This site posed a mixed chemical problem: a binder had to cover exposed methionine, isoleucine and phenylalanine side chains on β-strands while also satisfying the acidic groups and backbone hydrogen-bonding sites beside them. The target was a sporulation protein from Domibacillus, possibly a single domain of it, and the binder was a 123-residue nanobody. All structures and outcomes described here were computed, and none was measured in an experiment.

Target sequence: MLNKLMSQVKGRIGSPHIDLLLDKKEFTPGEKVTGSFIIKSGLFEQKLSRLECDLVTGNTSKKSPAADAIMIFMSEYIPPNTSKQIPFSFQLPAHMDGSRYYFETKLCFGDGKKCVEQDPIHVTQPSFS

Starting nanobody: EVQLVESGGGLVKPGGSLRLSCAASGFTISDYLMAWFRQAPGKEREFVSAILKSGNINYADSVKGRFTISRDNAKNSLYLQMNSLRAEDTAVYYCAAFRRNRYDSGTPDKMVWGQGTLVTVSS

Folding the sequences together gives this model.
């Protein structure tokens, strides 16, 4: 959650950012994940180019992709000091044998800049899995 | 040779329906993100819909509820069912495959395009 707080602080000081707000953070394999992306613009108008979200296992240094969750290509401008909400829905894989999972969200702008956010989730195996 | 060939475009009245097809050769579509884009005259090419390797599906807001993307892995083909067509849906529609370089920082992301099929929605 510290990364989410730092992103909110950066948005307040004029930098754009993205958050993935999940409806819950604890799941079993195969479960549907829901939530929303919140894109907050900074002090200037920004052209949105692409939104990527992947399910990843491992840590930041040795990450392995588990699934691609969202890919949206955009060609729109977001005004300064505003936000845009994009619904998120993704079905977790039926087989998940990694130890640590998180969503990695990348928001790409027309000028080549990116915002990257990571949102951990907890995946609990069924007792008789 | 990697190739994407669209078909099924044409002239249709508002409220009508069309089904676009995209035949892929030289690669297996289930290994890639497959997408539809469209480009109206004088406008930038814009995203319509994608189906990811995971099977998750995304739509542009302007087409949600009216368009349905699907794929047939046995025929190596991508489809777009377009219902409740409007004048603003008039465009050349492009099939695309997105090669994302998640593991190889030296190779850029790459979009492979078809030649397009024209859809005209007019009274």
């Amino acid at each position: 959650m510290l990364n989410k707080l730092m992103s909110q602080v950066k948005g307040r000081i004029g930098s754009p950012h993205i958050d993935l707000l999940l409806d819950k953070k604890e799941f079993t394999p195969g479960e549907k994940v829901t939530g929303s992306f919140i894109i907050k613009s900074g002090l200037f108008e920004q052209k949105l180019s692409r939104l990527e979200c992947d399910l990843v296992t491992g840590n930041t240094s040795k990450k392995s992709p588990a699934a691609d969750a969202i890919m949206i290509f955009m060609s729109e401008y977001i005004p300064p000091n505003t936000s845009k909400q994009i619904p998120f829905s993704f079905q977790l894989p039926a087989h998940m044998d990694g130890s640590r999972y998180y969503f990695e969200t990348k928001l790409c702008f027309g000028d080549g800049k990116k915002c990257v956010e990571q949102d951990p989730i907890h995946v609990t195996q069924p007792s008789f899995s | 040779e990697v190739q994407l060939v669209e078909s099924g475009g044409g002239l249709v009245k508002p409220g009508g329906s069309l089904r676009l097809s995209c035949a892929a050769s030289g690669f297996t579509i289930s290994d890639y993100l497959m997408a539809w884009f469209r480009q109206a005259p004088g406008k930038e090419r814009e995203f319509v819909s994608a189906i990811l390797k995971s099977g998750n599906i995304n739509y542009a807001d302007s087409v949600k509820g009216r368009f349905t993307i699907s794929r047939d892995n046995a025929k190596n083909s991508l489809y777009l069912q377009m219902n409740s067509l409007r004048a603003e849906d008039t465009a050349v529609y492009y099939c695309a495959a997105f090669r994302r370089n998640r593991y190889d920082s030296g190779t850029p992301d790459k979009m492979v395009w078809g030649q397009g099929t024209l859809v005209t929605v007019s009274s």

Residues are numbered sequentially along each chain, without an antibody numbering scheme. In the starting model, the nanobody's second binding loop, CDR2, lay along target residues Asp68 to Ile72. Its third loop, CDR3, brought arginines to target Glu52 and Asp54, while nonpolar side chains from the loops and framework gathered around target Met71 and Phe73. Each trial placed a substitution in the best design so far, called the template.

## Trial 1: R102Y

For binding to the target, R102Y was predicted to be beneficial. Arg102, in the binder's CDR3, had formed a salt bridge with target Asp54, whereas the tyrosine rested against both Asp54 and Pro65 of the target. Aromatic rings often sit well against proline, so this patch may have suited a broad ring better than a flexible cation.

The gain came even though binder Glu44 lost its salt bridge to target Lys47 and binder Asn58 lost touch with target Ile70. The variant became the template.

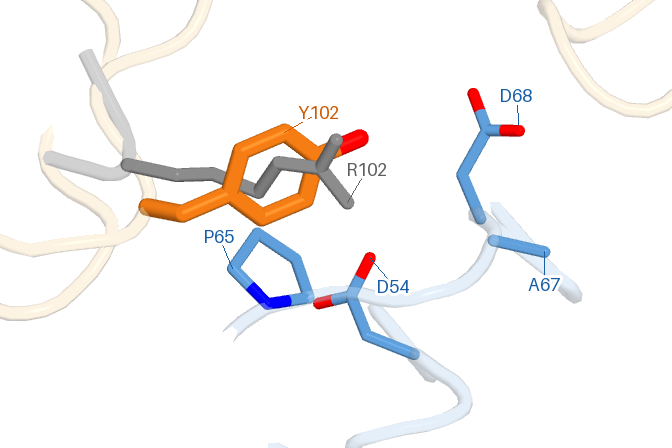
R102Y, with the old side chain in gray, the new one in orange, and target Asp54, Pro65, Ala67 and Asp68 in blue. Throughout, dashed lines are the polar contacts of just the one model drawn; some don't hold up in repeat predictions, and the text doesn't count them.

## Trial 2: S54K

Carrying S54K, the binder was greatly impaired in predicted binding relative to the template. Binder Ser54, in CDR2, had nestled against target Asp68 and hydrogen-bonded to both its side chain and its backbone. With lysine, the complex could not be modelled reliably. A positive charge near an aspartate looks attractive, but the long side chain probably could not reproduce the close fit of a small hydroxyl. Serine stayed.

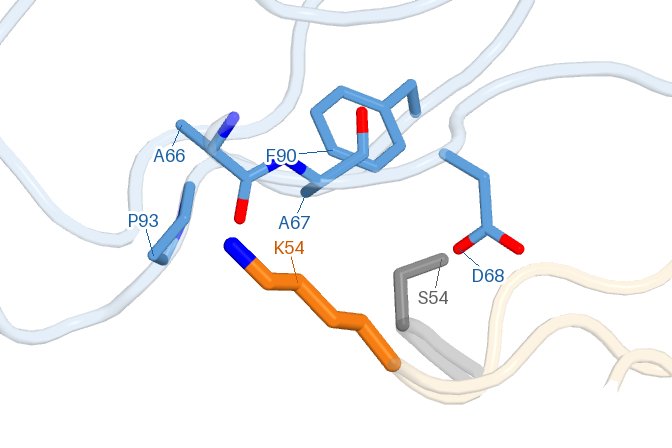
S54K, with the variant laid onto the earlier design's pose, near target Ala67, Asp68 and Phe90.

## Trial 3: P108E

With P108E in place, the binder outperformed the template in the predictions. Neither proline nor glutamate at this CDR3 position made a lasting contact with the target, so the contacts did not explain the gain. Removing a proline frees the backbone and may have let the loop settle differently, though the added charge could also have mattered. The new template carried R102Y/P108E.

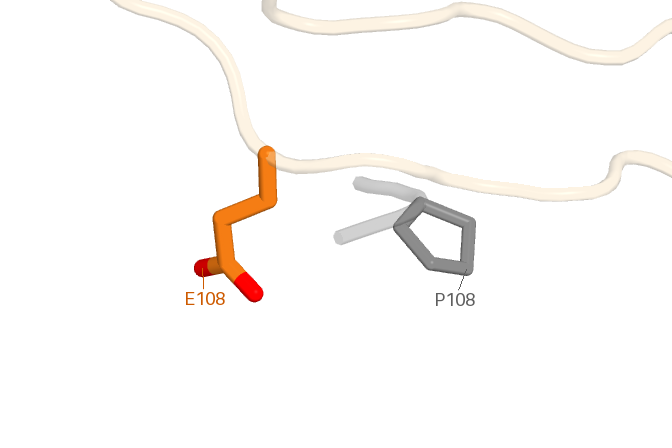
P108E, with the old binder laid onto the new pose and no target residue close enough to be drawn.

## Trial 4: F98I

The substitution F98I marked a large predicted regression from the template. Phe98, in the binder's CDR3, had lain against target Met71 and Phe73, and the isoleucine variant found no dependable placement on the target. Isoleucine is also hydrophobic, but it is shorter and branches near the backbone. The reach and flat face of the ring were probably what suited this patch, and phenylalanine was kept.

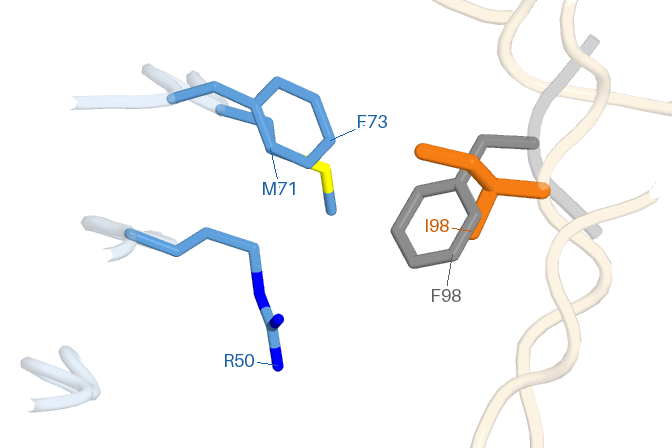
F98I, shown with target Arg50, Met71 and Phe73.

## Trial 5: K53P

K53P, when placed in the template, shifted predicted binding sharply for the worse. Binder Lys53, in CDR2, had used its backbone to hydrogen-bond to target Asp68, and the proline variant gave no trustworthy model of the complex. Proline lacks an amide hydrogen and restricts the backbone, but this trial could not separate those effects from the loss of lysine itself. The template was unchanged.

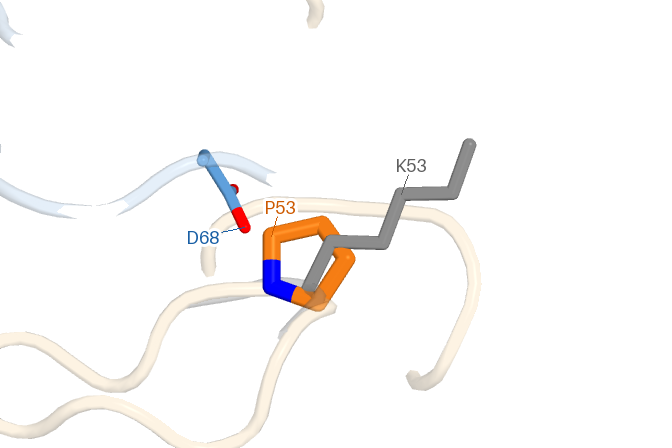
K53P, with the variant superimposed on the earlier design's pose, beside target Asp68.

## Trial 6: M111F

For modelled binding, M111F was strongly detrimental. Met111, in the binder's CDR3, had touched target Phe73, and phenylalanine did too, but the nanobody shifted on the target. Binder Leu33 now reached target Phe73, and the backbone of binder Phe47 bonded to target Ser75.

Meanwhile, binder Leu52 came away from target Asp68 and Ala69, and binder Lys53 exchanged its backbone hydrogen bond to Asp68 for a salt bridge. The rigid ring seemed to have been accommodated at the expense of the CDR2 fit, and methionine was retained.

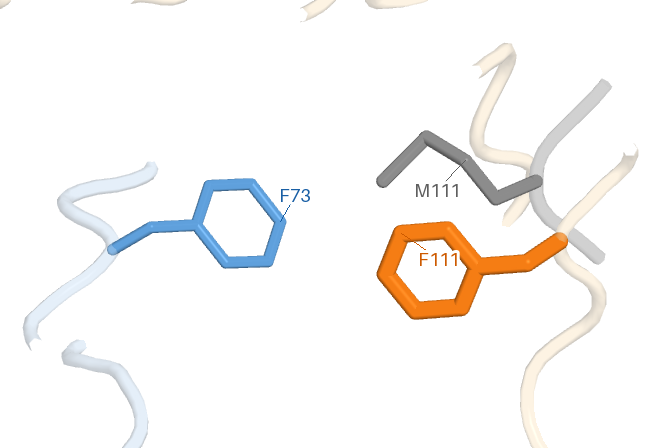
M111F, shown with target Phe73.

## Trial 7: K53T

The binder carrying K53T was expected to bind far less well than the template. Threonine preserved the backbone hydrogen bond to target Asp68 and added a side-chain bond to the same residue. Elsewhere, binder Leu52 lost contact with target Met71, and binder Tyr102 lost the contacts with target Val56 and Glu104 that it made in the current template. These more distant losses may have outweighed the local gain, and the substitution was dropped.

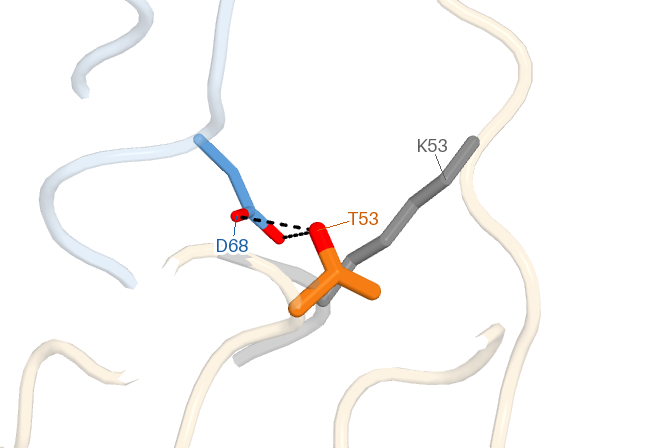
K53T, shown with target Asp68.

## Trial 8: K53R

With K53R in place, the binder was predicted to fall far short of the template. No convincing bound arrangement emerged, so the fate of the backbone bond to target Asp68 was unknown. Arginine kept the positive charge of lysine, which suggested that charge alone was not what this CDR2 position needed. Lysine remained.

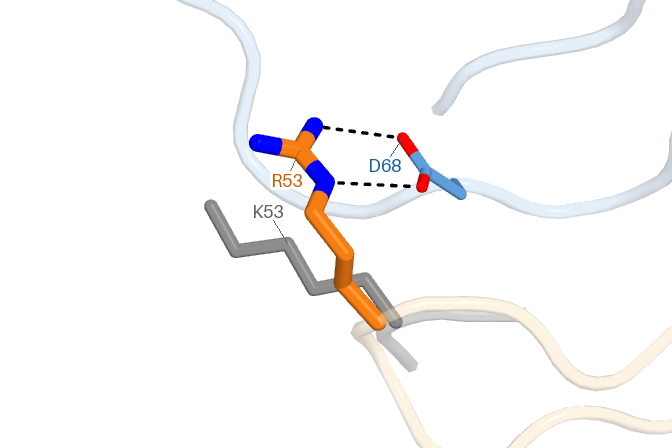
K53R, shown with target Asp68.

## Trial 9: K53N

Against the target, K53N was a steep computed step back from the template. The small, neutral asparagine left the binder without a reliable position. Proline, threonine, arginine and asparagine had now all fared badly here, although binder Lys53 contacted target Asp68 only through its backbone. The contacts did not account for this preference, and lysine was again kept.

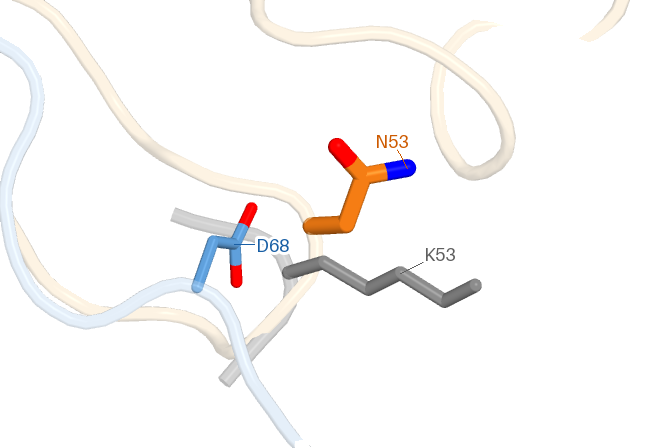
K53N, shown with target Asp68.

## Trial 10: N58Y

Introduced into the template, N58Y moved predicted binding in a strongly unfavorable direction. Binder Asn58, in CDR2, had hydrogen-bonded to the backbone of target Met71 and leaned on target Ile72. The tyrosine variant could not be placed with confidence. A short amide is well suited to pairing with a strand's backbone, whereas tyrosine probably held its polar group too far out. It was not carried forward.

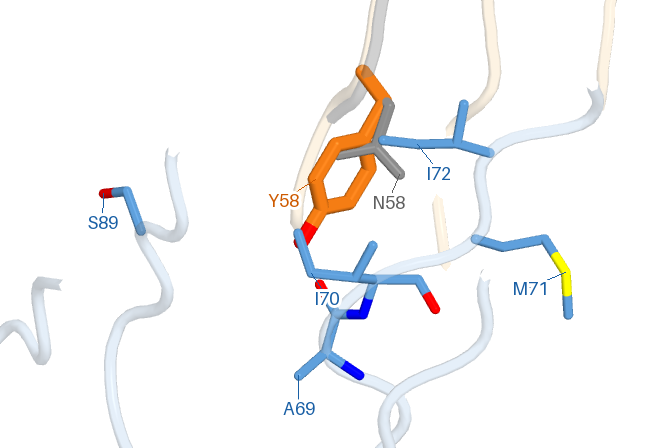
N58Y, with the variant laid onto the earlier design's pose, near target Ile70, Met71 and Ile72.

## Trial 11: Y103V

Y103V was highly detrimental to predicted binding. In the template, Tyr103 of the binder's CDR3 lay against target Asp54, Pro65, Ala67 and Asp68, with hydrogen bonds to Asp54 and to the backbone of Ala67 and Asp68. Valine yielded no well-defined complex. It has neither the ring nor the hydroxyl, so it presumably could not fill this partly polar niche or bond within it. Tyrosine stayed.

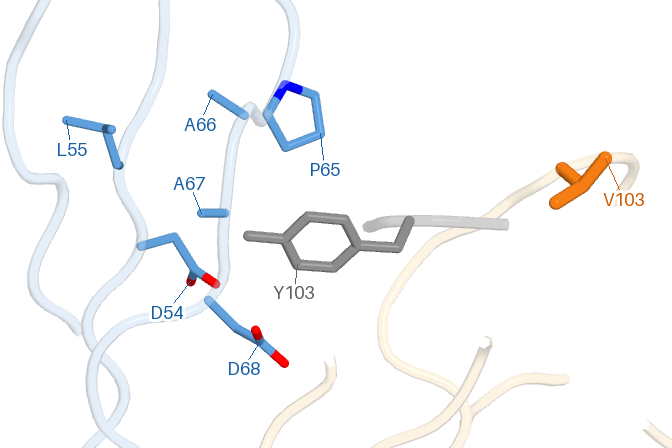
Y103V, with the variant superimposed on the earlier design's pose, near target Asp54, Pro65, Ala67 and Asp68.

## Trial 12: L52E

Carrying L52E, the binder was severely impaired in modelled binding compared with the template. Binder Leu52, in CDR2, had covered the target stretch from Asp68 to Met71, and with glutamate the binding geometry became uncertain. Burying a carboxylate on this largely nonpolar surface would strip it of water and bring it near the like charge of target Asp68, a plausible reason for the loss. Leucine was retained.

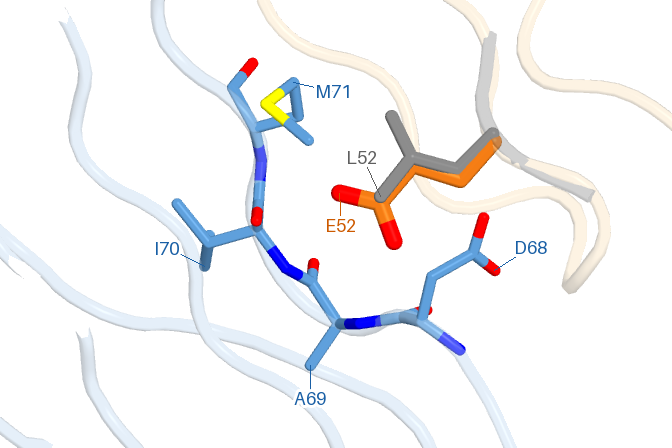
L52E, with the variant laid onto the earlier design's pose, beside target Asp68, Ala69, Ile70 and Met71.

## Trial 13: N58W

With N58W, the binder underperformed the template by a wide predicted margin. Tryptophan replaced the amide that had bonded to the backbone of target Met71, and no credible complex resulted. It offered more nonpolar surface for target Ile72, yet fared badly, as tyrosine had. The two results suggested that compact size and backbone pairing mattered more here, and asparagine stayed.

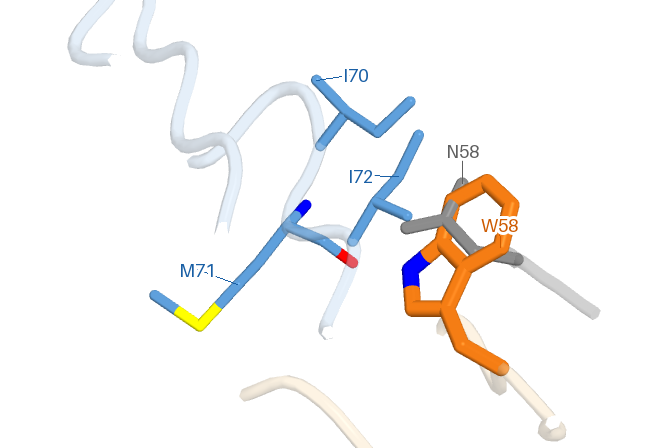
N58W, shown with target Ile70, Met71 and Ile72.

## Trial 14: Y103R

Y103R was a predicted regression from the template, though a milder one than valine at the same position. Arginine gave up the tyrosine's contacts with target Asp54, Pro65, Ala67 and Asp68, and hydrogen-bonded to the backbone of target Lys63 instead. It formed no salt bridge with either aspartate. Reaching another partner may have softened the loss, but the template kept its tyrosine.

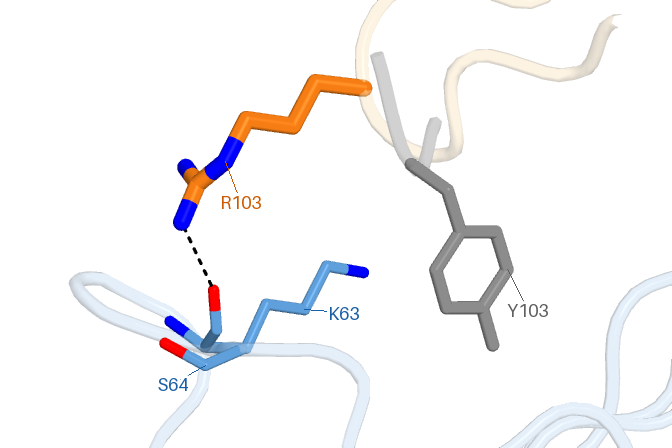
Y103R, with the old binder laid onto the new pose, near target Lys63 and Ser64.

## Trial 15: Y103S

Y103S, when placed in the template, made computed binding much less favorable. Serine held no persistent contact with the target. Binder Tyr102 also lost its hold on target Val56 and Glu104, and binder Asn56 parted from target Phe90. A hydroxyl alone was apparently not enough without the ring that carried it to its partners, and the substitution was set aside.

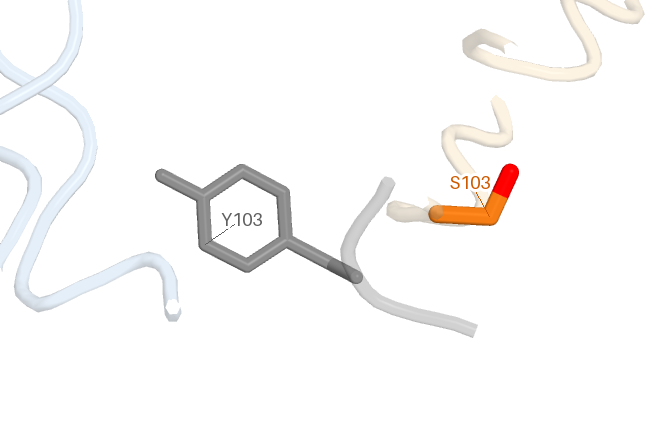
Y103S, with the old binder superimposed on the new pose and no target residue near enough to be drawn.

## Trial 16: S54D

For binding to the target, S54D was predicted to be very harmful. It replaced the binder hydroxyl that had bonded to target Asp68 with a carboxylate, which would tend to repel that residue, and the complex could not be modelled convincingly. Since lysine had also done badly, repulsion was unlikely to be the whole lesson. The position seemed to call for a small, neutral hydrogen-bond donor, and serine remained.

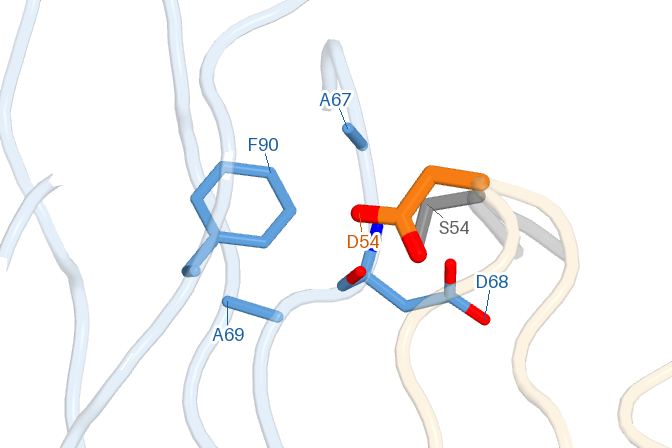
S54D, with the variant laid onto the earlier design's pose, near target Ala67, Asp68, Ala69 and Phe90.

## Trial 17: F98M

Bearing F98M, the binder was much weaker than the template in predicted binding. Methionine still touched target Met71 and Phe73, and the only contact lost was the packing of binder Ser54 against target Asp68. So small a change did not readily explain so large a drop. Together with the isoleucine result, it suggested that aromatic shape mattered beyond hydrophobicity. Phenylalanine was kept.

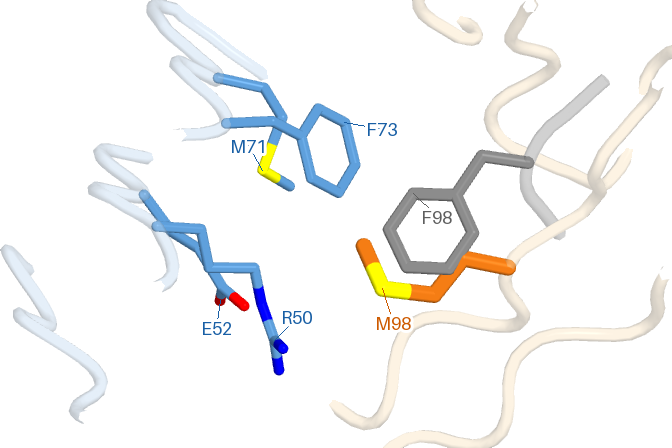
F98M, shown with target Arg50, Glu52, Met71 and Phe73.

## Trial 18: Y102R

With Y102R in place, the binder fell far below the template in the predictions. This substitution restored the starting arginine while keeping binder Glu108. Tyrosine had lain against target Asp54, Val56 and Pro65 and hydrogen-bonded to target Glu104. Arginine regained the salt bridge to Asp54 and touched Pro65, but engaged neither Val56 nor Glu104, and binder Asn56 lost its bond to the backbone of target Ser89. As in the first trial, the ring appeared more valuable than the ion pair, and tyrosine stayed.

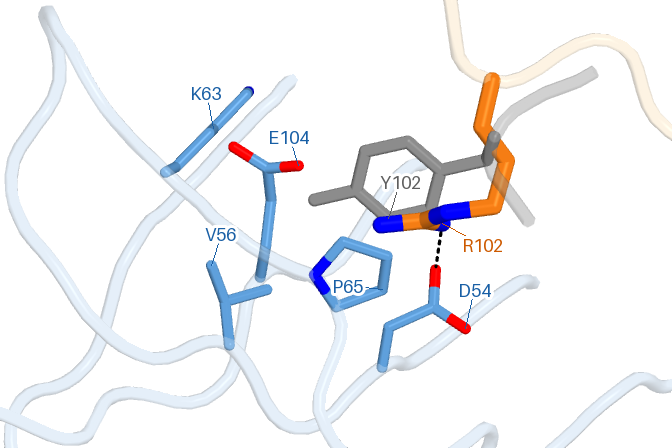
Y102R, shown with target Asp54, Val56, Pro65 and Glu104.

## The resulting design

The best design overall carried R102Y/P108E. It was predicted to bind far better than the starting nanobody, although confidence in its modelled interface was only moderate.

Final nanobody: EVQLVESGGGLVKPGGSLRLSCAASGFTISDYLMAWFRQAPGKEREFVSAILKSGNINYADSVKGRFTISRDNAKNSLYLQMNSLRAEDTAVYYCAAFRRNYYDSGTEDKMVWGQGTLVTVSS

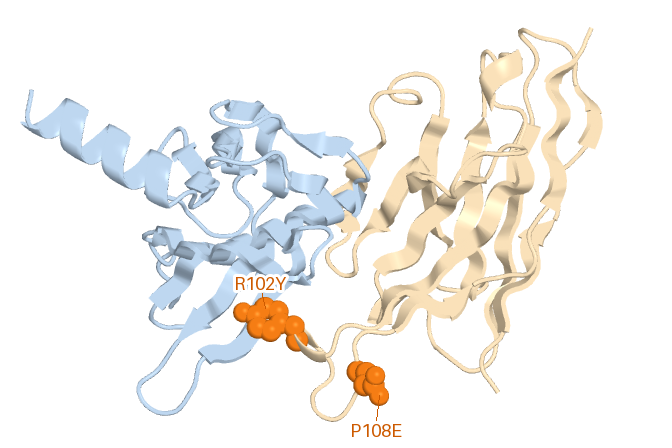
The whole final complex, with the target in pale blue, the binder in pale orange, and the side chains changed by R102Y/P108E as orange spheres.

## What this target wants from a binder

The predictions favored a closely fitted nonpolar cover for target Met71 and Phe73, supplied by binder Leu33, Phe37, Phe47, Phe98 and Met111. Shape appeared to matter, with an aromatic ring preferred at position 98 and flexible methionine preferred over phenylalanine at 111.

Along target Asp68 to Ile72, they favored a CDR2 with nonpolar leucine at 52, a small hydroxyl at 54 and a compact amide at 58. Binder Asn56 also bonded to the target backbone, though it was never varied, and lysine was preferred at 53 for reasons the contacts did not reveal.

Around target Asp54 and Pro65, they favored tyrosines at binder positions 102 and 103, each able to pack and hydrogen-bond at once. Binder Arg100, also never varied, paired with target Glu52 and Asp54, and glutamate was preferred to proline at binder position 108 without steadily touching the target.

The changes to avoid, according to the predictions, were a negative charge at binder position 52, either charge at 54, bulky aromatics at 58, and the loss of a ring at 98, 102 or 103. Despite the site's acidic residues, no substitution that introduced a positive side chain improved predicted binding.